# Side-chain swaps in a minibinder against TsaE

The target was the tRNA threonylcarbamoyladenosine biosynthesis protein TsaE from Pseudomonadota.

Target sequence: MNHADVFFQRYLPDEQATNELGAELAAVLLENKDEILSSGLNIRLCGDLGAGKTTLTRALLRALGFEGRVKSPTFTLLEPYSIDGFTLNHFDFYRFEDPEEFEDAGFRENFGPGRVCVTEWTQKAEPLVPGADLMISLLPKDDGREVQVSALTDHGVRIVRGLER

Starting binder sequence: SEEELLEEAEEKLYETEEELEEAIADYRELAELMREAGSSDENEDARLKNLLQLIRYTAKRIPRLREKIAELEERIAESAEEEEEDEEQ

The predicted pose of the binder on its target:
């Protein structure tokens, strides 16, 4: 299947729009929970500093039912969240100076069945970080953001098509 | 300049050493709280494991920074020898 043609796009004028997208994504992830439990799901977040990556991740976590504090993992590298039967791992590789630091920290074990991994600055850990199923890009547009969610695997295609509905 | 790079590397080493000490302290504090409670939930277990990952990452950066500092110090010393030799000519 050609994944390049499978994407979802939306203008986000404010934080409420981001929260709505987070809720829609949460619903689609829950519809696809069996596949997440069997093979995991890897999501690459793209965007400059301040683009809204942590805000979107917080919105997703809130919609999945996590009520605690959600903070950027820039300094901790990884913030794990246990959510009703699976784990969401929020990574930030911004501080990496060498991809081998992925192995130094032992992060490979944080991927796989039962995990949704949301990675920021993923290129810093390439090629050692597992490949993504989805790419979410946040770009400035007018007074808000334009989001694009692109499928990179067949698992990603199922998620994107769920968002289109 | 090499002197600016050396200062930057020294600052990073200091910050990294502080980060390691903080991560170790956080790990010990959480481990003690979990021991006193006699049990833990999945979020506490995950956080403890994450602190170990942060400790491993941070600890491995220290020798690399020290090696970089040593290399910069050597290059600065070599540059100083070359300038002294040029001035004598």

All structures, and all judgments of whether a swap strengthened, weakened or maintained binding, were computed rather than measured.

## The binder's second helix along target residues 75–82 and Glu109

The predicted effect of Leu54Arg was weaker binding than for the starting design, the initial baseline. Binder Leu54 had rested against target Thr76 and Leu77, whereas arginine hydrogen-bonded to the backbone of target Phe75 instead. That bond apparently did not make up for the lost nonpolar packing.

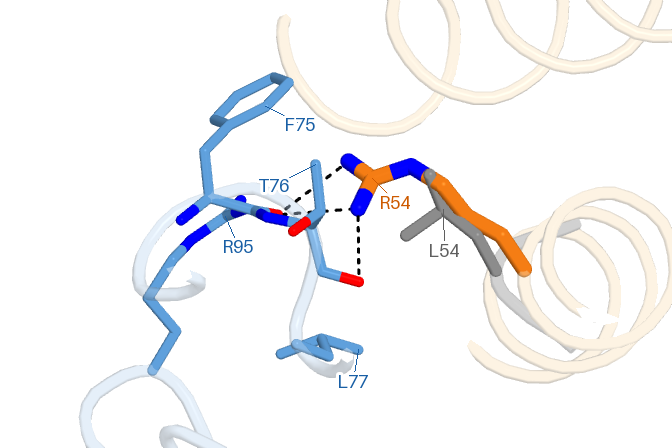
Leu54Arg near target Phe75, Thr76, Leu77 and Arg95, with the old side chain in gray, the new one in orange and target residues in blue. Only one of the repeated predictions is pictured each time, with dashes for its possible hydrogen bonds; the text follows the consensus of the predictions, so the two can differ.

With Leu54Ile, predicted binding also came out weaker than the baseline. Isoleucine retained target Thr76 but not Leu77. It is as hydrophobic as leucine but branches closer to the backbone, so shape probably mattered. Both replacements had lost Leu77, and Leu54 was kept.

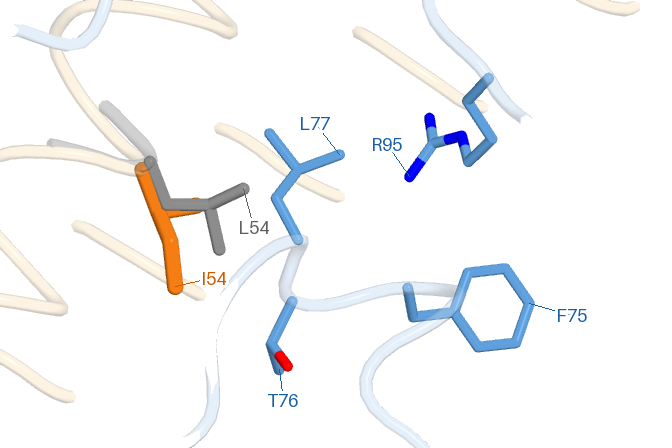
Leu54Ile near target Phe75, Thr76, Leu77 and Arg95.

Once Asn50Leu was in the sequence, computed affinity was lower. Binder Asn50 had hydrogen-bonded to the backbone of Leu78 and lain against Leu78 and Pro80, both in a target strand. Leucine, similar in size but unable to form a side-chain hydrogen bond, kept only the packing on Leu78. Binder Leu54 also lost target Leu77, suggesting a disturbance beyond the swapped residue.

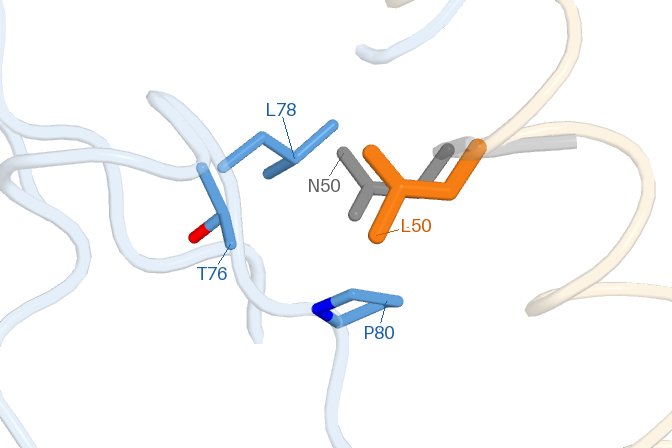
Asn50Leu near target Thr76, Leu78 and Pro80.

Lys49Arg was predicted to be about neutral for binding and was not adopted. Binder Lys49 had packed against target Glu109 and formed a salt bridge with it, while arginine found no consistent partner. This ion pair therefore seemed to contribute little.

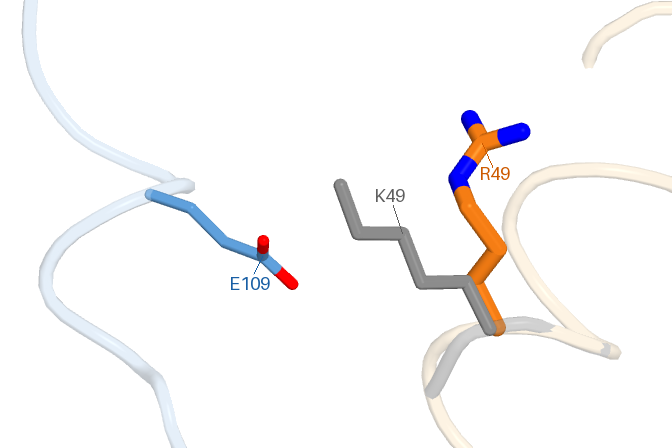
Lys49Arg near target Glu109.

The binder with Asn50Glu was expected to bind far less avidly than the baseline. No reliable bound arrangement emerged, so the new contacts could not be assessed. One possible reason is that a charged glutamate cannot donate a hydrogen bond as asparagine does to suit the backbone of target Leu78.

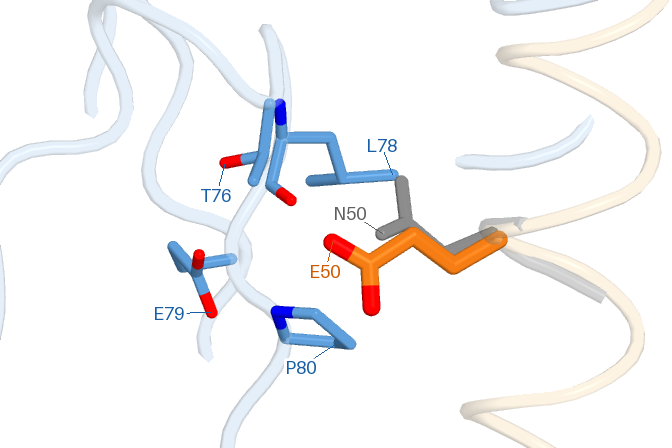
Asn50Glu near target Thr76, Leu78, Glu79 and Pro80.

Introduced into the binder, Asn50Phe gave a severely compromised predicted affinity. Again, the binder could not be placed on the target with confidence. Phenylalanine has no polar group to offer the backbone of target Leu78, although the uncertain structure left this explanation tentative.

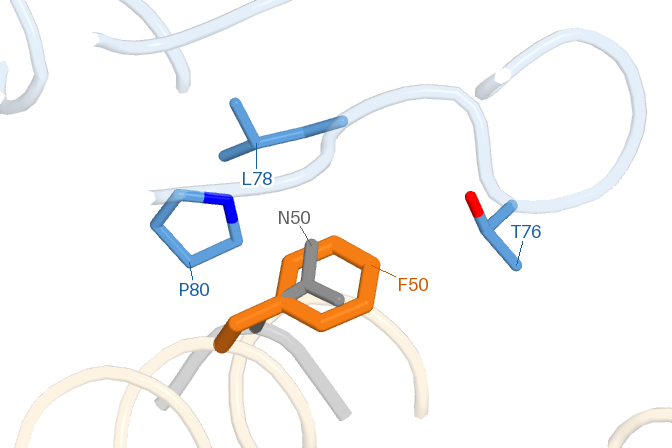
Asn50Phe near target Thr76, Leu78 and Pro80.

The predicted effect of Ala46Leu was stronger binding, and this design became the baseline. Binder Ala46 had reached only target Pro80, while leucine extended over Pro80, Tyr81 and Ser82. The larger nonpolar side chain probably covered strand surface that alanine had left open. The gain came even though the salt bridge between binder Arg61 and target Glu101 was absent from this model.

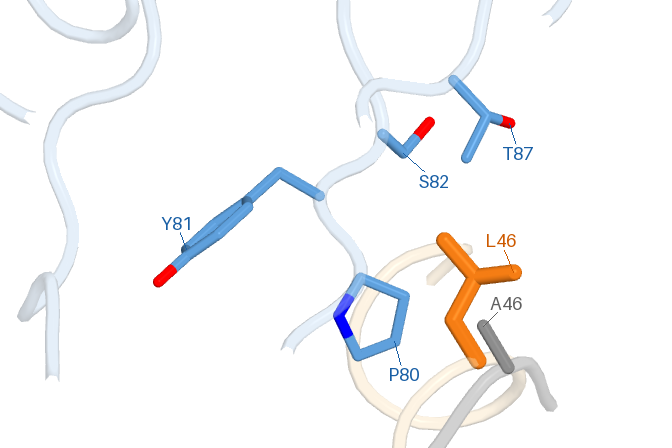
Ala46Leu near target Pro80, Tyr81, Ser82 and Thr87.

## Target residues 104–110 and the neighboring strand

With Gln53Leu, modelled binding came out far weaker than the baseline. Binder Gln53 had hydrogen-bonded to target Asn110 and the backbone of Ala105 and Gly106, while lying against Phe107. Leucine only grazed target Leu78, Ala105 and Asn110. The site appeared to need an amide on a flexible side chain, which can satisfy backbone groups and a polar neighbor together.

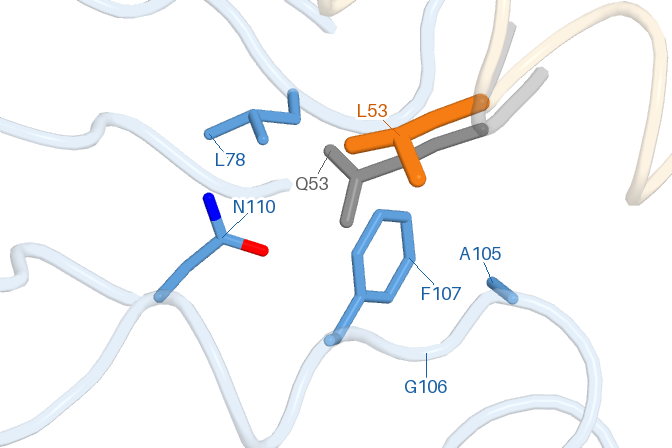
Gln53Leu near target Leu78, Ala105, Gly106, Phe107 and Asn110.

After Arg56Ala, predicted affinity was essentially unchanged, and the baseline stood. Binder Arg56 had only brushed target Asp104, Ala105, Gly106 and Glu109, and alanine retained a faint contact with Asp104. Despite the acidic surroundings, the positive charge seemed dispensable.

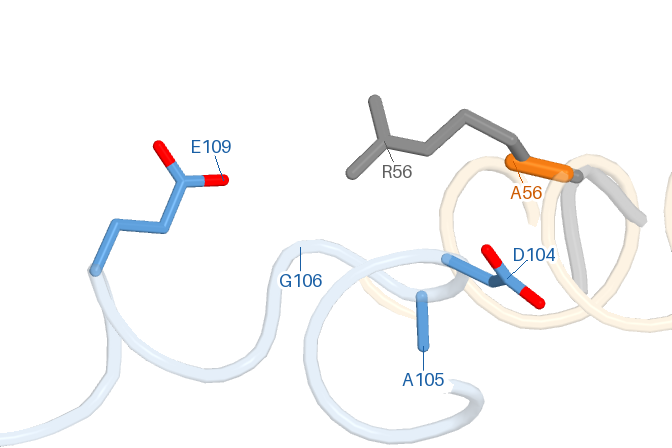
Arg56Ala near target Asp104, Ala105, Gly106 and Glu109.

Asn50Trp was predicted to be detrimental relative to the baseline. Tryptophan, whose ring NH can donate a hydrogen bond, preserved the bond to the backbone of target Leu78 and the packing on Leu78 and Pro80, and added Thr76. However, binder Leu54 lost target Leu77, perhaps because of the bulky ring nearby. Taken together, the swaps at position 50 suggested a need for both a donor and a compact shape, and asparagine stayed.

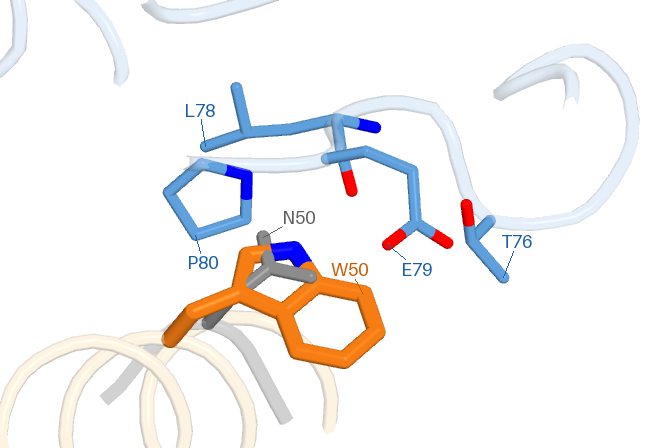
Asn50Trp near target Thr76, Leu78, Glu79 and Pro80.

## The patch around target Phe96 and its borders

The binder with Tyr57Trp was predicted to bind more avidly and became the new baseline. Binder Tyr57 had packed against target Leu77, Phe96, Glu101 and Ala105 and hydrogen-bonded to Glu101. Tryptophan preserved all of this and also reached target Arg95. Its broader ring probably covered this partly hydrophobic patch more fully while still supplying a donor for the glutamate.

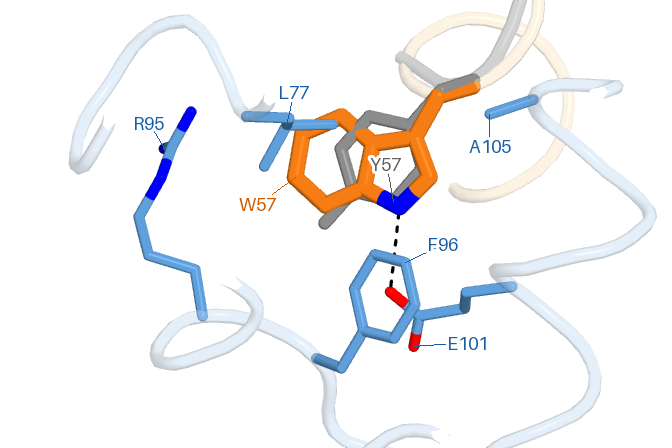
Tyr57Trp near target Leu77, Arg95, Phe96, Glu101 and Ala105.

Placed in this baseline, Gln53Ala compromised the computed affinity. Alanine still touched target Phe107 but gave up the hydrogen bonds to Ala105, Gly106 and Asn110. Binder Arg56, which in this baseline bonded to the backbone of target Asp104, switched to that of Ala105. Both nonpolar replacements thus pointed to the value of the glutamine's hydrogen bonds. Leucine's steeper loss may have reflected poorly fitting bulk, though it was tested in an earlier baseline.

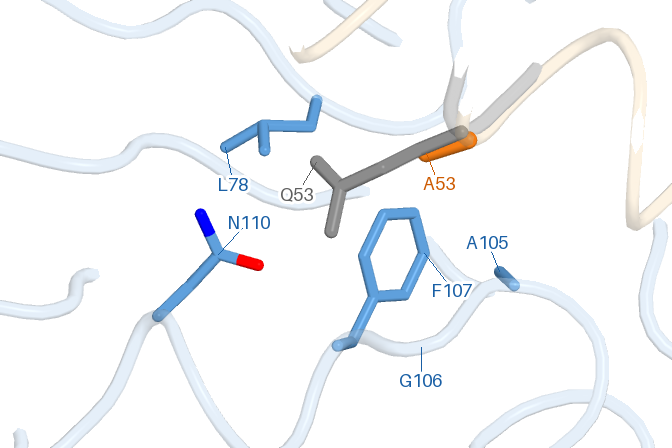
Gln53Ala near target Leu78, Ala105, Gly106, Phe107 and Asn110.

The predicted consequence of Arg61Tyr was weaker binding. Binder Arg61 had formed a salt bridge with target Glu97 while sitting close to the similarly charged Arg95. Tyrosine removed that potential repulsion, and it hydrogen-bonded to and packed against Glu97. The ion pair was apparently worth more, even with binder Lys49 bridging to target Glu109 in the new model, and arginine was retained.

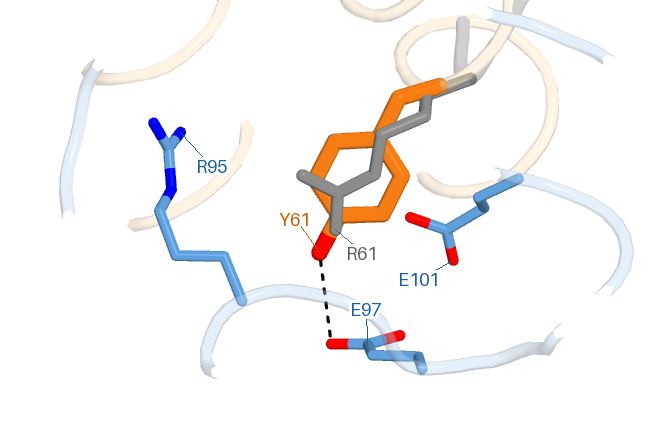
Arg61Tyr near target Arg95, Glu97 and Glu101.

## The binder's first helix and the interface margins

With Lys12Arg and Arg56Ser together, predicted binding came out about equal to the baseline, and neither was carried forward. On the binder's first helix, Arg12 kept the lysine's salt bridge to target Glu97 but not its packing. On the second, Ser56 hydrogen-bonded to the backbone of target Asp104, as arginine had. Conservation of these polar links could explain the result, although offsetting effects were not excluded.

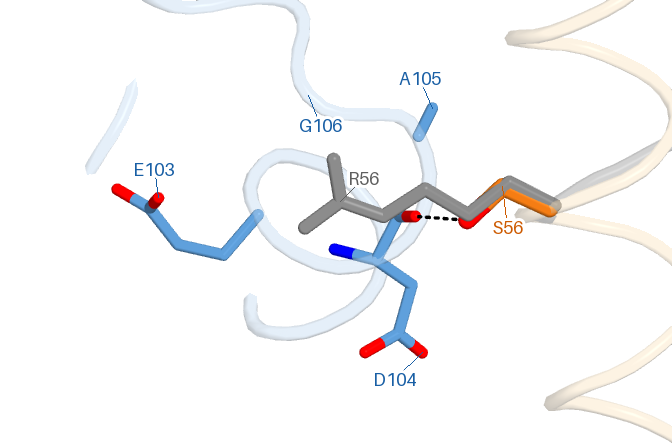
Arg56Ser near target Glu103, Asp104, Ala105 and Gly106.

Once Glu19Gln and Asn43Gln were both in the sequence, predicted affinity was higher, and the pair joined the baseline. Binder Glu19 had formed a salt bridge with target Arg95. Glutamine hydrogen-bonded to Arg95 instead, and also lay against target Phe75 and bonded to its backbone. Binder Asn43 had touched target Ser82 and bonded to its backbone. The longer Gln43 lost that packing but kept the bond, added one to the backbone of target Pro80, and reached Phe66.

Binder Arg61 also gained a hydrogen bond to the backbone of target Arg95. Amides can both donate and accept hydrogen bonds, which plausibly suited these stretches of exposed backbone, but neither swap was tested alone, so neither could be credited individually.

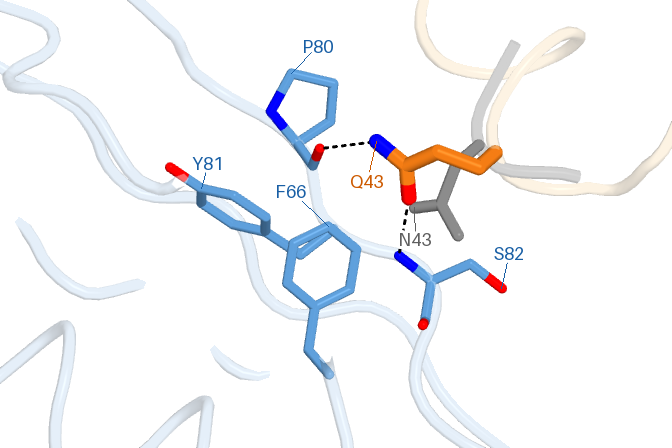
Asn43Gln near target Phe66, Pro80, Tyr81 and Ser82.

Glu42Pro was expected to be close to neutral for binding and was not adopted. Binder Glu42 had hydrogen-bonded to target Ser82, which proline scarcely touched. That bond appeared to add little. Proline often disrupts helices, but may have been tolerated because this position lies toward the start of the second helix.

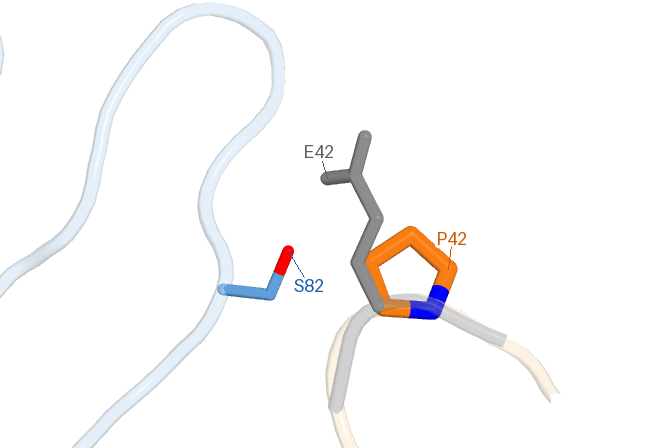
Glu42Pro near target Ser82.

## The resulting binder

The best design carried Glu19Gln, Asn43Gln, Ala46Leu and Tyr57Trp. It was predicted to bind far better than the starting design, and its interface was modelled with confidence.

Final binder sequence: SEEELLEEAEEKLYETEEQLEEAIADYRELAELMREAGSSDEQEDLRLKNLLQLIRWTAKRIPRLREKIAELEERIAESAEEEEEDEEQ

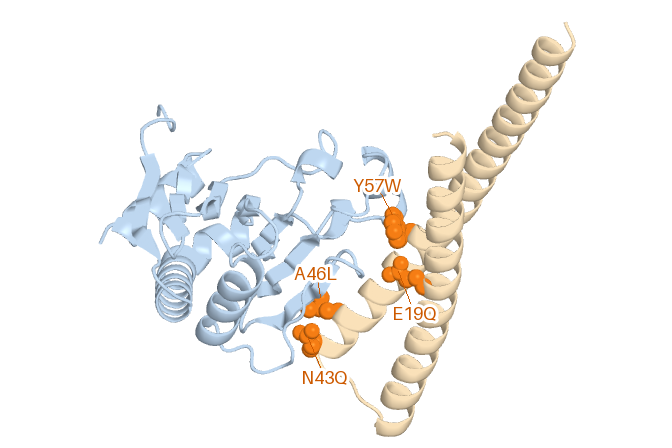
The final complex, with the target in pale blue, the binder in pale orange and side chains that differ from the start as orange spheres.

## What the predictions favored against TsaE

The predictions favored a binder helix combining amides that bond to the target backbone with well-fitted hydrophobic side chains. Binder Asn50, at target Leu78, and Gln53, at target Gly106 and Asn110, tolerated none of the replacements tried. Added bulk was favored at binder position 46, as leucine over target Pro80 to Ser82, and at 57, as tryptophan against target Leu77, Arg95, Phe96, Glu101 and Ala105. Leucine was preferred at binder position 54, although it made no clear contact in the final model.

Around this core, the predictions favored a positive charge at binder position 61, facing target Glu97, and glutamines at 19 and 43 as a pair. Binder positions 42, 49 and 56 accepted the swaps tried, as did 12 in a paired swap that kept its charge. The changes to avoid were nonpolar, acidic or bulky residues at 50, nonpolar residues at 53, arginine or isoleucine at 54, and tyrosine in place of the charge at 61.